Target: VRR-NUC domain-containing protein from Acidaminococcaceae, possibly a single domain of it.

Target sequence: MNKKDFLVTSGAMRSRKGNPETDIQNSVRDLLRADGWFVIRHQQGMGAHKGLSDLTALKDGETIYVEIKTPKGRLSEWQEIFKHDIEAHGGRYIVCRSVEDIYPVLTSISRLF

Starting nanobody, numbered sequentially along the chain: EVKLVESGGGLVQPGGSLRLSCAASGSVSTLIIMGWYRQTPGKQRDLVADIDFGGKTEYGDSVKGRFTISRDNTKNTVYLQMNSLKPEDTAVYYCYGRTVRGRDYWGQGTQVTVSS

Predicted starting complex, target first:
């Protein structure tokens, strides 16, 4: 728990102008980028795959799919289907309800958390 | 690379308060942990407090309830609010940062002196 954990608002998490998911997403993206991941930010719209995660991140041949939720948020029916399909094909799907949920994939902190 | 610059140290009477600041500058590296250590002559640096990118904190036993750590991730800045200061809090306070890739960085230190 000690040096592995932290409790702070990021600039995005301290903002009252956006929603909590956007604040968490920005923080997760910043940490992934700082750890060397190439991060693709998906937007919803016509033609998008139903239930597509908020982020896709790539590093060293590994791809992860990251869905951002508020602490009480639930996956939609389409997001559950997408998650299942990713995992059934050997993909890695991560739900982040807080910034700390992305820590296990960061290079320096997997053992610390 | 990352450079840490402390400010806010000084002389204060017992029972007083000080606020330390430490700004990180440099490349786009994000510090997953920022914090404060302190050192008196002849002793090793001791953890005062640290705080991670998500805001989780850890405090040294002797400062719990008196000190509060916080950070502003948009400014890459960590703060230490020190209340109810005691003479035993007299030390050089060092800012500490760790990147997501595990590299540690230290500031040059700022003197805090608690004396009548």
């Amino acid at each position: 728990m000690n040096k592995k954990d932290f409790l702070v608002t990021s600039g995005a998490m301290r903002s009252r102008k956006g929603n909590p998911e956007t604040d968490i997403q920005n923080s997760v993206r910043d940490l992934l980028r700082a750890d060397g991941w190439f991060v693709i930010r998906h937007q919803q719209g016509m033609g998008a795959h139903k239930g597509l995660s908020d982020l896709t991140a790539l590093k060293d041949g590994e791809t992860i799919y990251v869905e951002i939720k508020t602490p009480k948020g639930r996956l939609s029916e389409w997001q559950e289907i997408f998650k299942h399909d990713i995992e059934a094909h050997g993909g890695r799907y991560i739900v982040c309800r807080s910034v700390e949920d992305i820590y296990p994939v960061l290079t320096s902190i997997s053992r610390l958390f | 690379e990352v450079k840490l610059v402390e400010s806010g140290g000084g002389l204060v009477q017992p029972g007083g308060s000080l606020r330390l600041s430490c700004a990180a500058s440099g490349s786009v590296s994000t510090l997953i942990i920022m914090g404060w250590y302190r050192q008196t002559p002849g002793k090793q640096r001791d953890l005062v407090a640290d705080i991670d990118f998500g805001g989780k904190t850890e405090y040294g036993d002797s400062v719990k309830g008196r000190f509060t750590i916080s950070r502003d991730n948009t400014k890459n800045t960590v703060y230490l609010q020190m209340n109810s200061l005691k003479p035993e809090d007299t030390a050089v306070y060092y800012c500490y940062g760790r990147t997501v890739r595990g590299r540690d960085y230290w500031g040059q230190g700022t003197q805090v002196t608690v004396s009548s």

All structures and binding effects described here came from computational prediction, and none was measured in a laboratory.

## Position 33

With aspartate in place of Ile33 in the binder's CDR1, the predicted grip on the target was looser than before. Ile33 had no steady target contact, so lost contacts did not explain why the variant could not be placed with confidence.

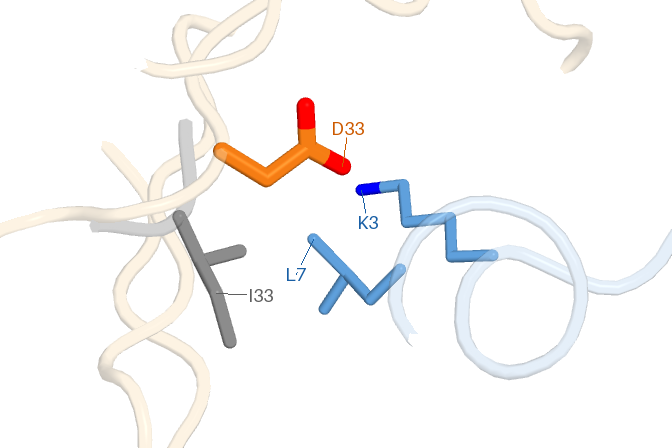
Aspartate in place of Ile33 near target Lys3 and Leu7, with the old side chain gray, the new one orange and target residues blue. These views use one predicted model apiece and draw its polar contacts as dashes; the text follows the consensus of the predictions, so the two can differ.

## Positions 32 and 33

CDR1 received leucine in place of Ile32 and glycine in place of Ile33. Honestly, this looked like a step backward in the prediction. Ile32 had rested against target Tyr103 and Ile109, and the variant had no reliable pose. Glycine may have loosened the loop, but its effect was not isolated.

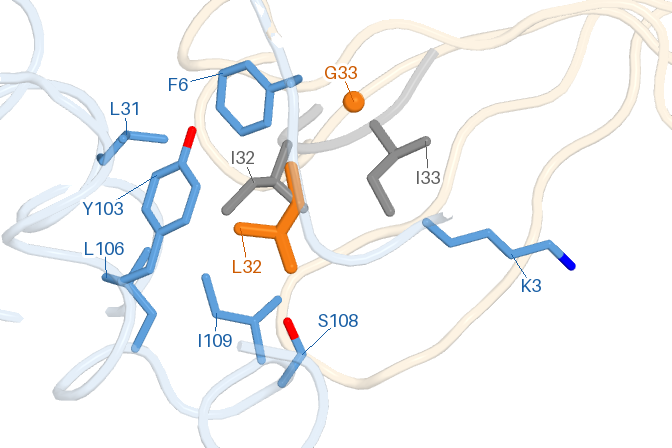
The replacements at 32 and 33, overlaid on the parent's pose near target Tyr103 and Ile109.

## Positions 32 and 52

Tyrosine in place of Ile32 (CDR1), with alanine in place of Asp52 (CDR2), was expected to weaken the complex. Asp52 had sat near the like charge of target Glu100, but had also hydrogen-bonded to target Tyr103. The pose became uncertain, perhaps through losing that bond or crowding position 32.

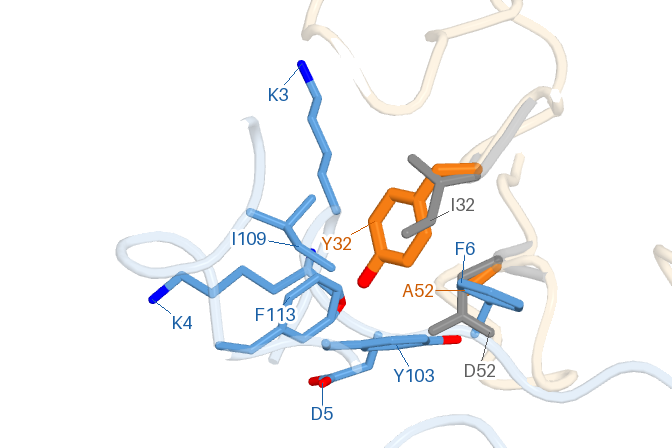
The replacements at 32 and 52, overlaid on the parent's pose near target Phe6, Tyr103 and Ile109.

## Position 53

With isoleucine in place of Phe53 in CDR2, the modelled variant seemed to bind less strongly than the parent. The ring had lain against Ser27 and Leu31 on a target helix. No dependable pose emerged, suggesting that a branched hydrophobic side chain could not stand in for a flat ring.

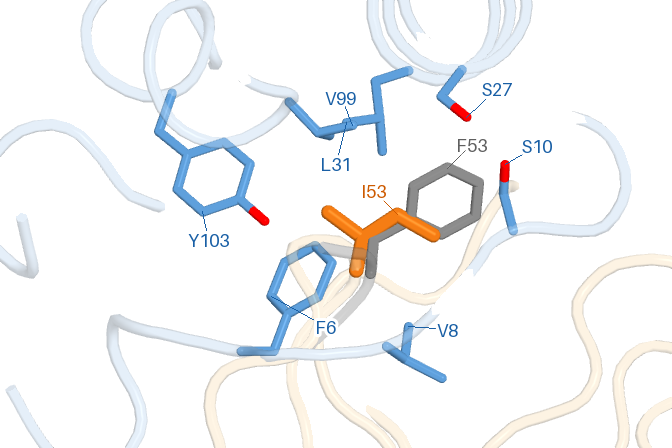
Isoleucine in place of Phe53, overlaid on the parent's pose near target Ser27 and Leu31.

## Positions 52 and 58

With serine in place of Asp52 and lysine in place of Glu58, both in CDR2, the predicted grip was looser. Glu58 had no lasting contact, and the variant's placement was unclear. Asp52's bond to target Tyr103 may again have mattered, though the replacements were not separated.

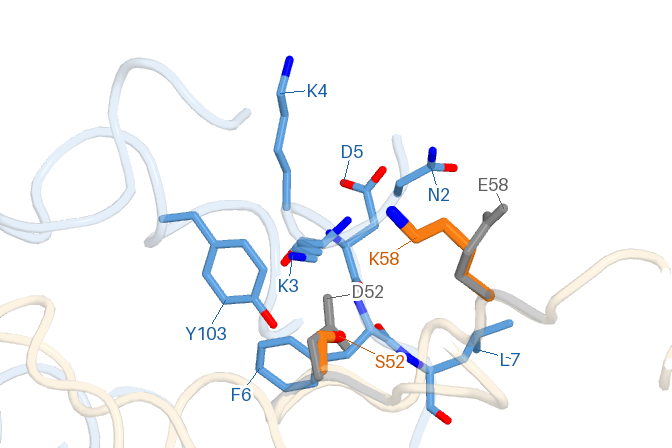
The replacements at 52 and 58, overlaid on the parent's pose near target Phe6 and Tyr103.

## Positions 28 and 98

Isoleucine in place of Val28 (CDR1), with phenylalanine in place of Arg98 (CDR3), looked like an improvement in the model and became the parent. Position 28 made no steady contact either way. Arg98 had only grazed target Leu112, whereas Phe98 packed against target Lys3 and Leu7. The pose shifted, bringing binder Ile32 onto target Leu7 and binder Ile33 onto target Phe6 and Leu7. A neutral ring plausibly suited this greasy helix better than a positive charge near Lys3, although it was not tested alone.

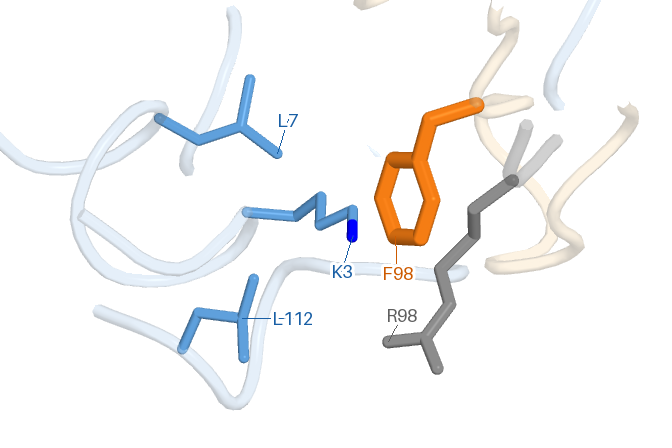
Phenylalanine in place of Arg98, with target Lys3, Leu7 and Leu112.

## Position 32

Leucine in place of Ile32 in CDR1 was expected to leave the complex essentially unchanged, and the parent was kept. Leucine retained the contacts with target Leu7 and Tyr103 and added target Ile109. Either isomer apparently fitted, which cast suspicion on glycine in the earlier pairing at 32 and 33, albeit on a different parent.

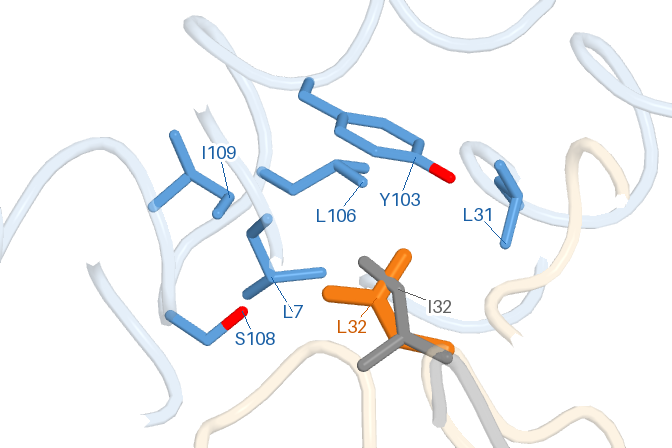
Leucine in place of Ile32, with target Leu7, Tyr103 and Ile109.

## Position 100

With isoleucine in place of Val100 in CDR3, the variant seemed in the prediction to bind more strongly, and it became the parent. Valine had touched target Ala34 and Asp35; isoleucine also reached target Leu31 and Leu106, probably filling hydrophobic space with its extra carbon. Elsewhere, binder Phe98 gained target Ile109, while binder Tyr96 lost its packing on target Lys3.

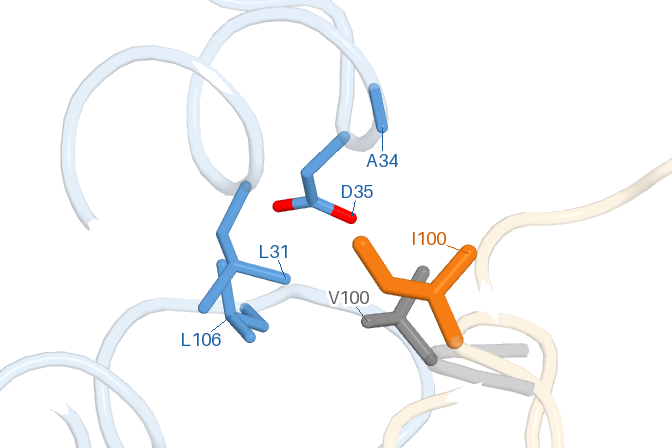
Isoleucine in place of Val100, with target Leu31, Ala34, Asp35 and Leu106.

## Position 98

With aspartate in place of Phe98 in CDR3, the computed grip was far looser. The ring had sat against target Lys3, Ile109 and Leu112, and no credible pose remained without it. A short, charged side chain was probably a poor match for this largely nonpolar patch, despite the nearby lysine.

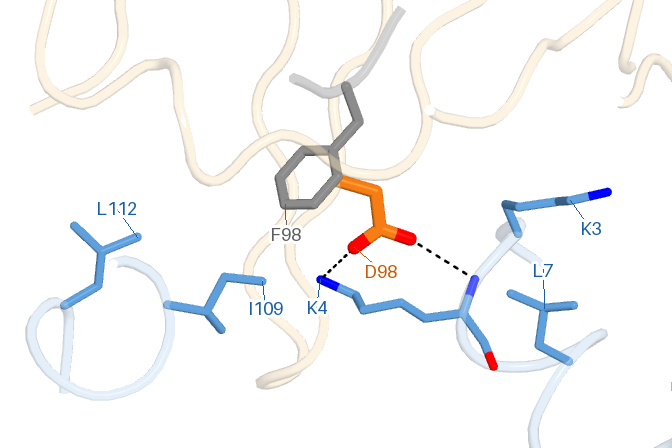
Aspartate in place of Phe98, with target Lys3, Ile109 and Leu112.

## Positions 30, 33, 53 and 98

This variant had asparagine in place of Thr30 and tryptophan in place of Ile33 (CDR1), leucine in place of Phe53 (CDR2), and tryptophan in place of Phe98 (CDR3). Honestly, it looked like a large step backward in the model. Ile33 and Phe98 had both packed on target Lys3, so two tryptophans may have overfilled that area. The ring against target Leu31 was also gone, and the unresolved pose could not be traced to one replacement.

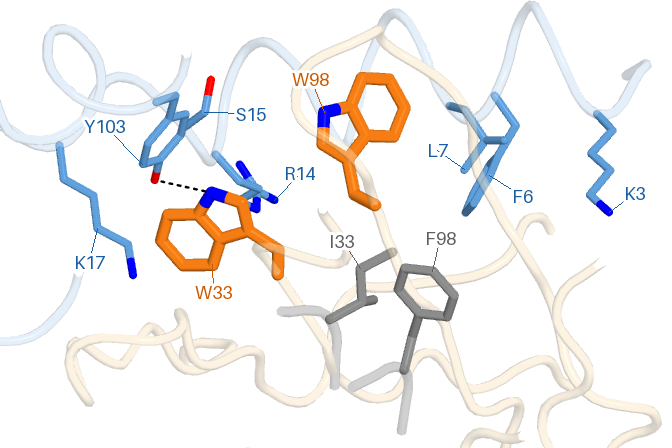
Tryptophans in place of Ile33 and Phe98, near target Lys3, Phe6 and Leu7.

## Position 58

Arginine in place of Glu58 in CDR2 was expected to strengthen the complex, and it was carried forward. Glutamate had simply leaned on target Phe6. Arginine kept that contact and hydrogen-bonded to target Asn2, including its backbone. Its length and hydrogen-bond donors plausibly suited the target's N-terminus; lysine had been tried here only with another replacement and before the pose shifted.

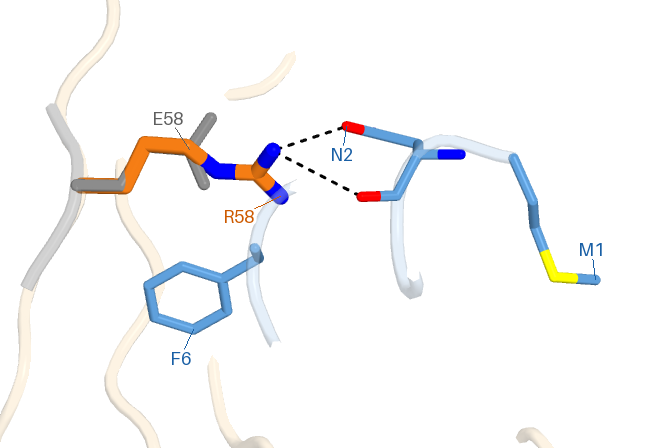
Arginine in place of Glu58, with target Met1, Asn2 and Phe6.

## Positions 53, 57, 96 and 104

CDR2 took isoleucine in place of Phe53 and serine in place of Thr57, while CDR3 took leucine in place of Tyr96 and glutamate in place of Asp104. The modelled variant seemed to bind far less strongly and had no trustworthy pose. Thr57 and Tyr96 had only brushed the target, but Asp104 had formed a salt bridge with target Lys3. Isoleucine at 53, already unfavorable alone, was a likely contributor.

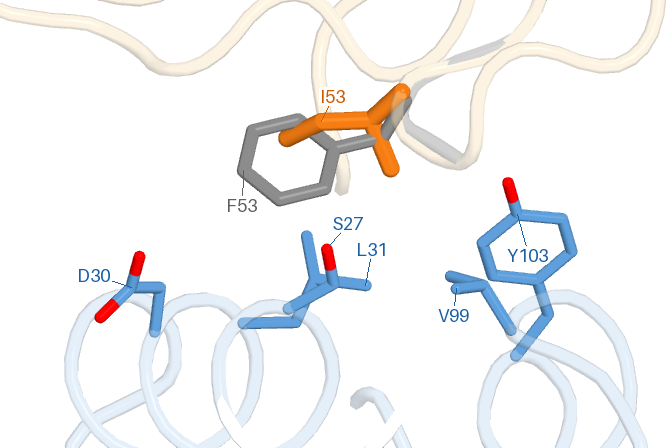
Isoleucine in place of Phe53, overlaid on the parent's pose near target Ser27, Asp30 and Leu31.

## Positions 31, 53, 55 and 99

The replacements were phenylalanine in place of Leu31 (CDR1), tyrosine in place of Phe53 and aspartate in place of Gly55 (CDR2), and serine in place of Thr99 (CDR3). The predicted grip was tighter, and this variant became the parent.

Tyr53 stayed against target Ser27 and Leu31, traded Asp30 for Val99, and hydrogen-bonded through its backbone to target Tyr103. Gly55 had lacked steady contacts, whereas Asp55 made a backbone-to-backbone bond with target Ser15 and a salt bridge with target Arg16. The backbone of binder Gly54 also gained a bond to target Asn19. Binder position 31 still had no steady contact, and 99 still only skimmed target Ile109. Anchoring CDR2 to this polar loop was a plausible explanation, but no replacement was isolated.

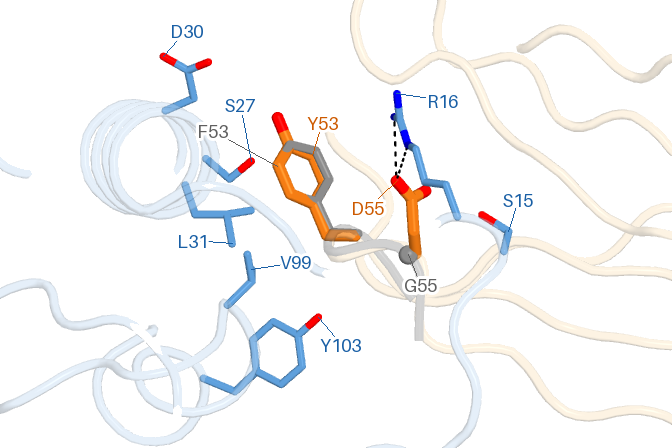
Tyrosine in place of Phe53 and aspartate in place of Gly55, with target Ser15, Arg16, Leu31 and Tyr103.

## Positions 56 and 98

Glutamate in place of Lys56 (CDR2), with leucine in place of Phe98 (CDR3), looked like a major step backward in the prediction. Lys56 had hydrogen-bonded to the target backbone at Phe6, Leu7 and Thr9 and formed a salt bridge with target Glu100. Glutamate could not donate those bonds and would probably repel Glu100, while leucine offered less packing surface than Phe98. Either could explain the uncertain pose.

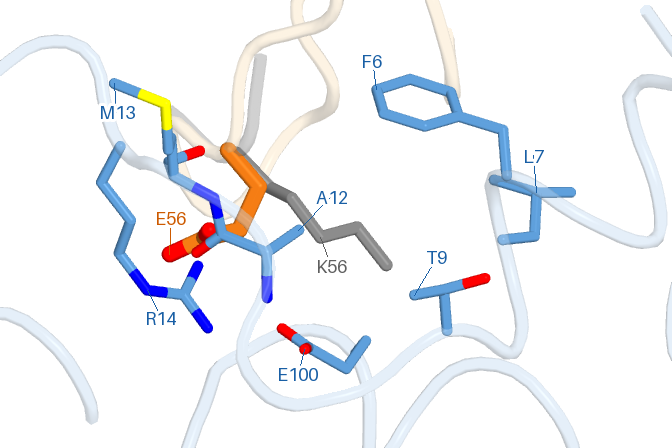
Glutamate in place of Lys56, overlaid on the parent's pose near target Phe6, Leu7, Thr9 and Glu100.

## Positions 50, 53, 55 and 101

CDR2 received glycine in place of Asp50, phenylalanine in place of Tyr53 and glutamate in place of Asp55, and CDR3 received lysine in place of Arg101. Together they were expected to weaken the complex greatly. No convincing pose was found. Asp50 had packed on target Phe6, and glutamate may have fitted target Arg16 less well than Asp55 had. Phe53 had served earlier parents, and Arg101 had hardly reached target Ser108, so the cause stayed open.

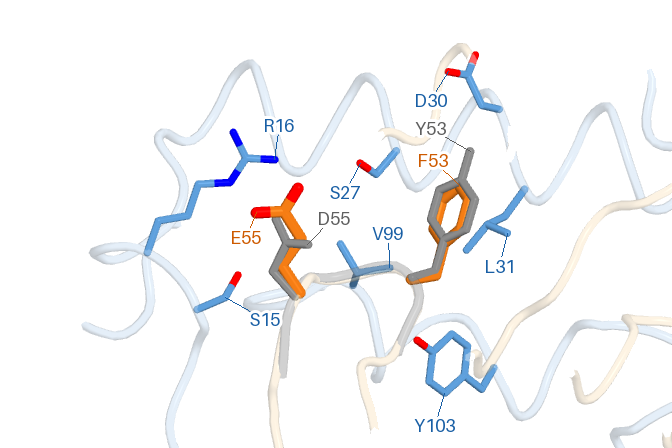
The replacements at 53 and 55, overlaid on the parent's pose near target Arg16, Leu31 and Tyr103.

## Positions 30, 54, 57 and 58

This variant carried glutamine in place of Thr30 (CDR1) and, in CDR2, glutamine in place of Gly54, tyrosine in place of Thr57 and alanine in place of Arg58. It seemed in the model to bind much less strongly and could not be placed reliably. Gly54's backbone had bonded to target Arg14 and Asn19, and Thr57 to the backbone of target Met13, so larger residues may have disrupted a close fit. Alanine also removed the long side chain that had lain on target Met1 and Phe6.

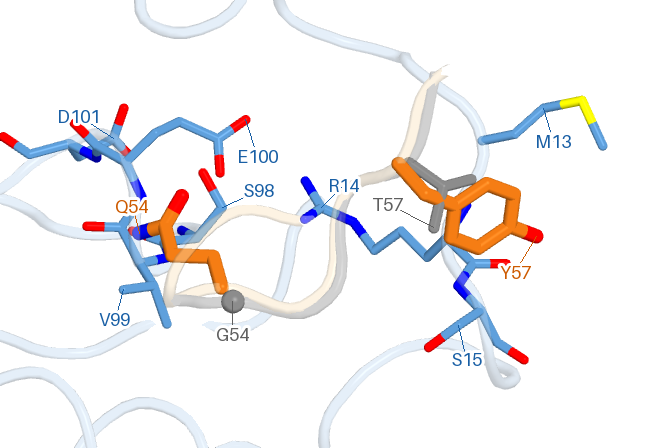
The replacements at 54 and 57, overlaid on the parent's pose near target Met13, Arg14 and Ser15.

## Positions 32 and 53

With glutamate in place of Ile32 (CDR1) and leucine in place of Tyr53 (CDR2), the predicted grip was much looser. Ile32 had nestled among target Leu7, Tyr103 and Ile109, where burying a charge would probably be costly. Position 53 lost its ring as well, and either change could have left the pose in doubt.

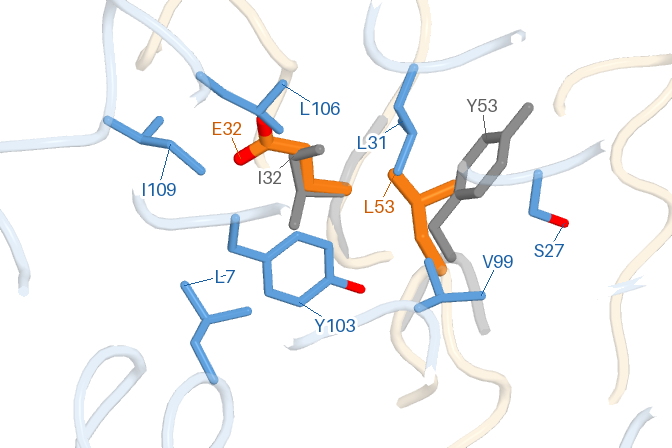
The replacements at 32 and 53, overlaid on the parent's pose near target Leu7, Leu31, Tyr103 and Ile109.

## Positions 30, 53, 54 and 56

Serine in place of Thr30 (CDR1) came with lysine in place of Tyr53, glutamate in place of Gly54 and leucine in place of Lys56 (CDR2). Honestly, the prediction looked like a big step backward, with no settled pose. Thr30 had rested on target Ala34. The likelier causes lay in CDR2, which lost its ring, its compact glycine and its salt bridge to target Glu100 all at once.

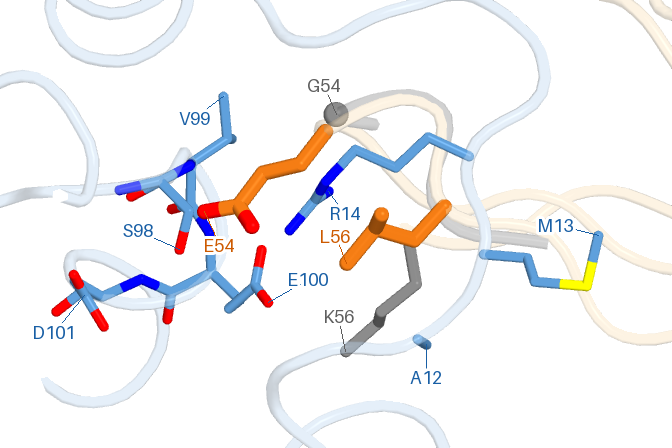
The replacements at 54 and 56, overlaid on the parent's pose near target Ala12, Arg14 and Glu100.

## Position 53

Serine in place of Tyr53 in CDR2 was expected to weaken the complex sharply. Tyrosine had spanned target Ser27, Leu31 and Val99, and the variant had no well-defined pose. Serine kept a hydroxyl and could in principle still bond through its backbone, so the missing ring was the likely cause.

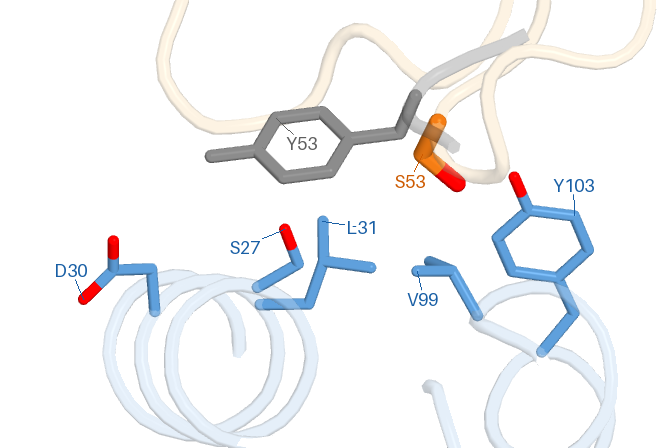
Serine in place of Tyr53, overlaid on the parent's pose near target Ser27, Leu31 and Val99.

## Overall design and target preferences

The best design was the variant made at positions 31, 53, 55 and 99. It carried Ile28, Phe31, Tyr53, Asp55, Arg58, Phe98, Ser99 and Ile100, had a confidently modelled interface, and was predicted to bind far better than the starting nanobody.

Final sequence: EVKLVESGGGLVQPGGSLRLSCAASGSISTFIIMGWYRQTPGKQRDLVADIDYGDKTRYGDSVKGRFTISRDNTKNTVYLQMNSLKPEDTAVYYCYGFSIRGRDYWGQGTQVTVSS

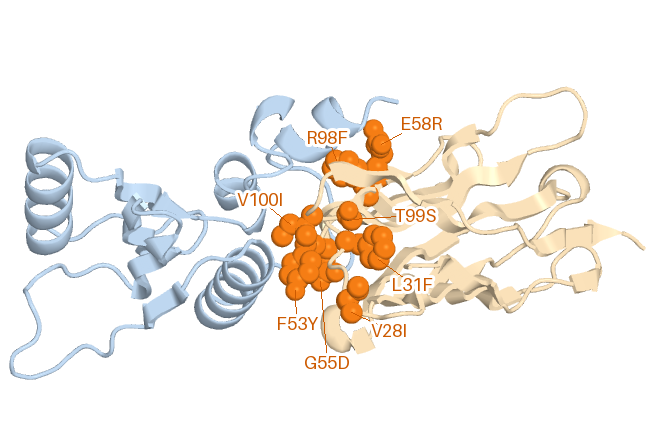
The final complex, with the target pale blue, the binder pale orange and side chains that differ from the start as orange spheres.

The predictions favored hydrophobic side chains against the target's helices: isoleucine or leucine at binder position 32, isoleucine at 33 and 100, phenylalanine at 98, and an aromatic ring at 53. They also favored polar partners in CDR2: Asp52 for target Tyr103, Asp55 for target Arg16, Lys56 for target Glu100 and the backbone around Leu7, and Arg58 at the target's N-terminus. Binder Gly54 and Thr57 lay along the target loop from Met13 to Asn19, and binder Asp104 paired with target Lys3.

The clearest things to avoid, each tried alone, were aspartate at 33 or 98 and isoleucine or serine at 53. The predictions also argued against a charge at 32 and against replacing Asp52, Gly54 or Lys56, though less firmly, since those changes always came with others.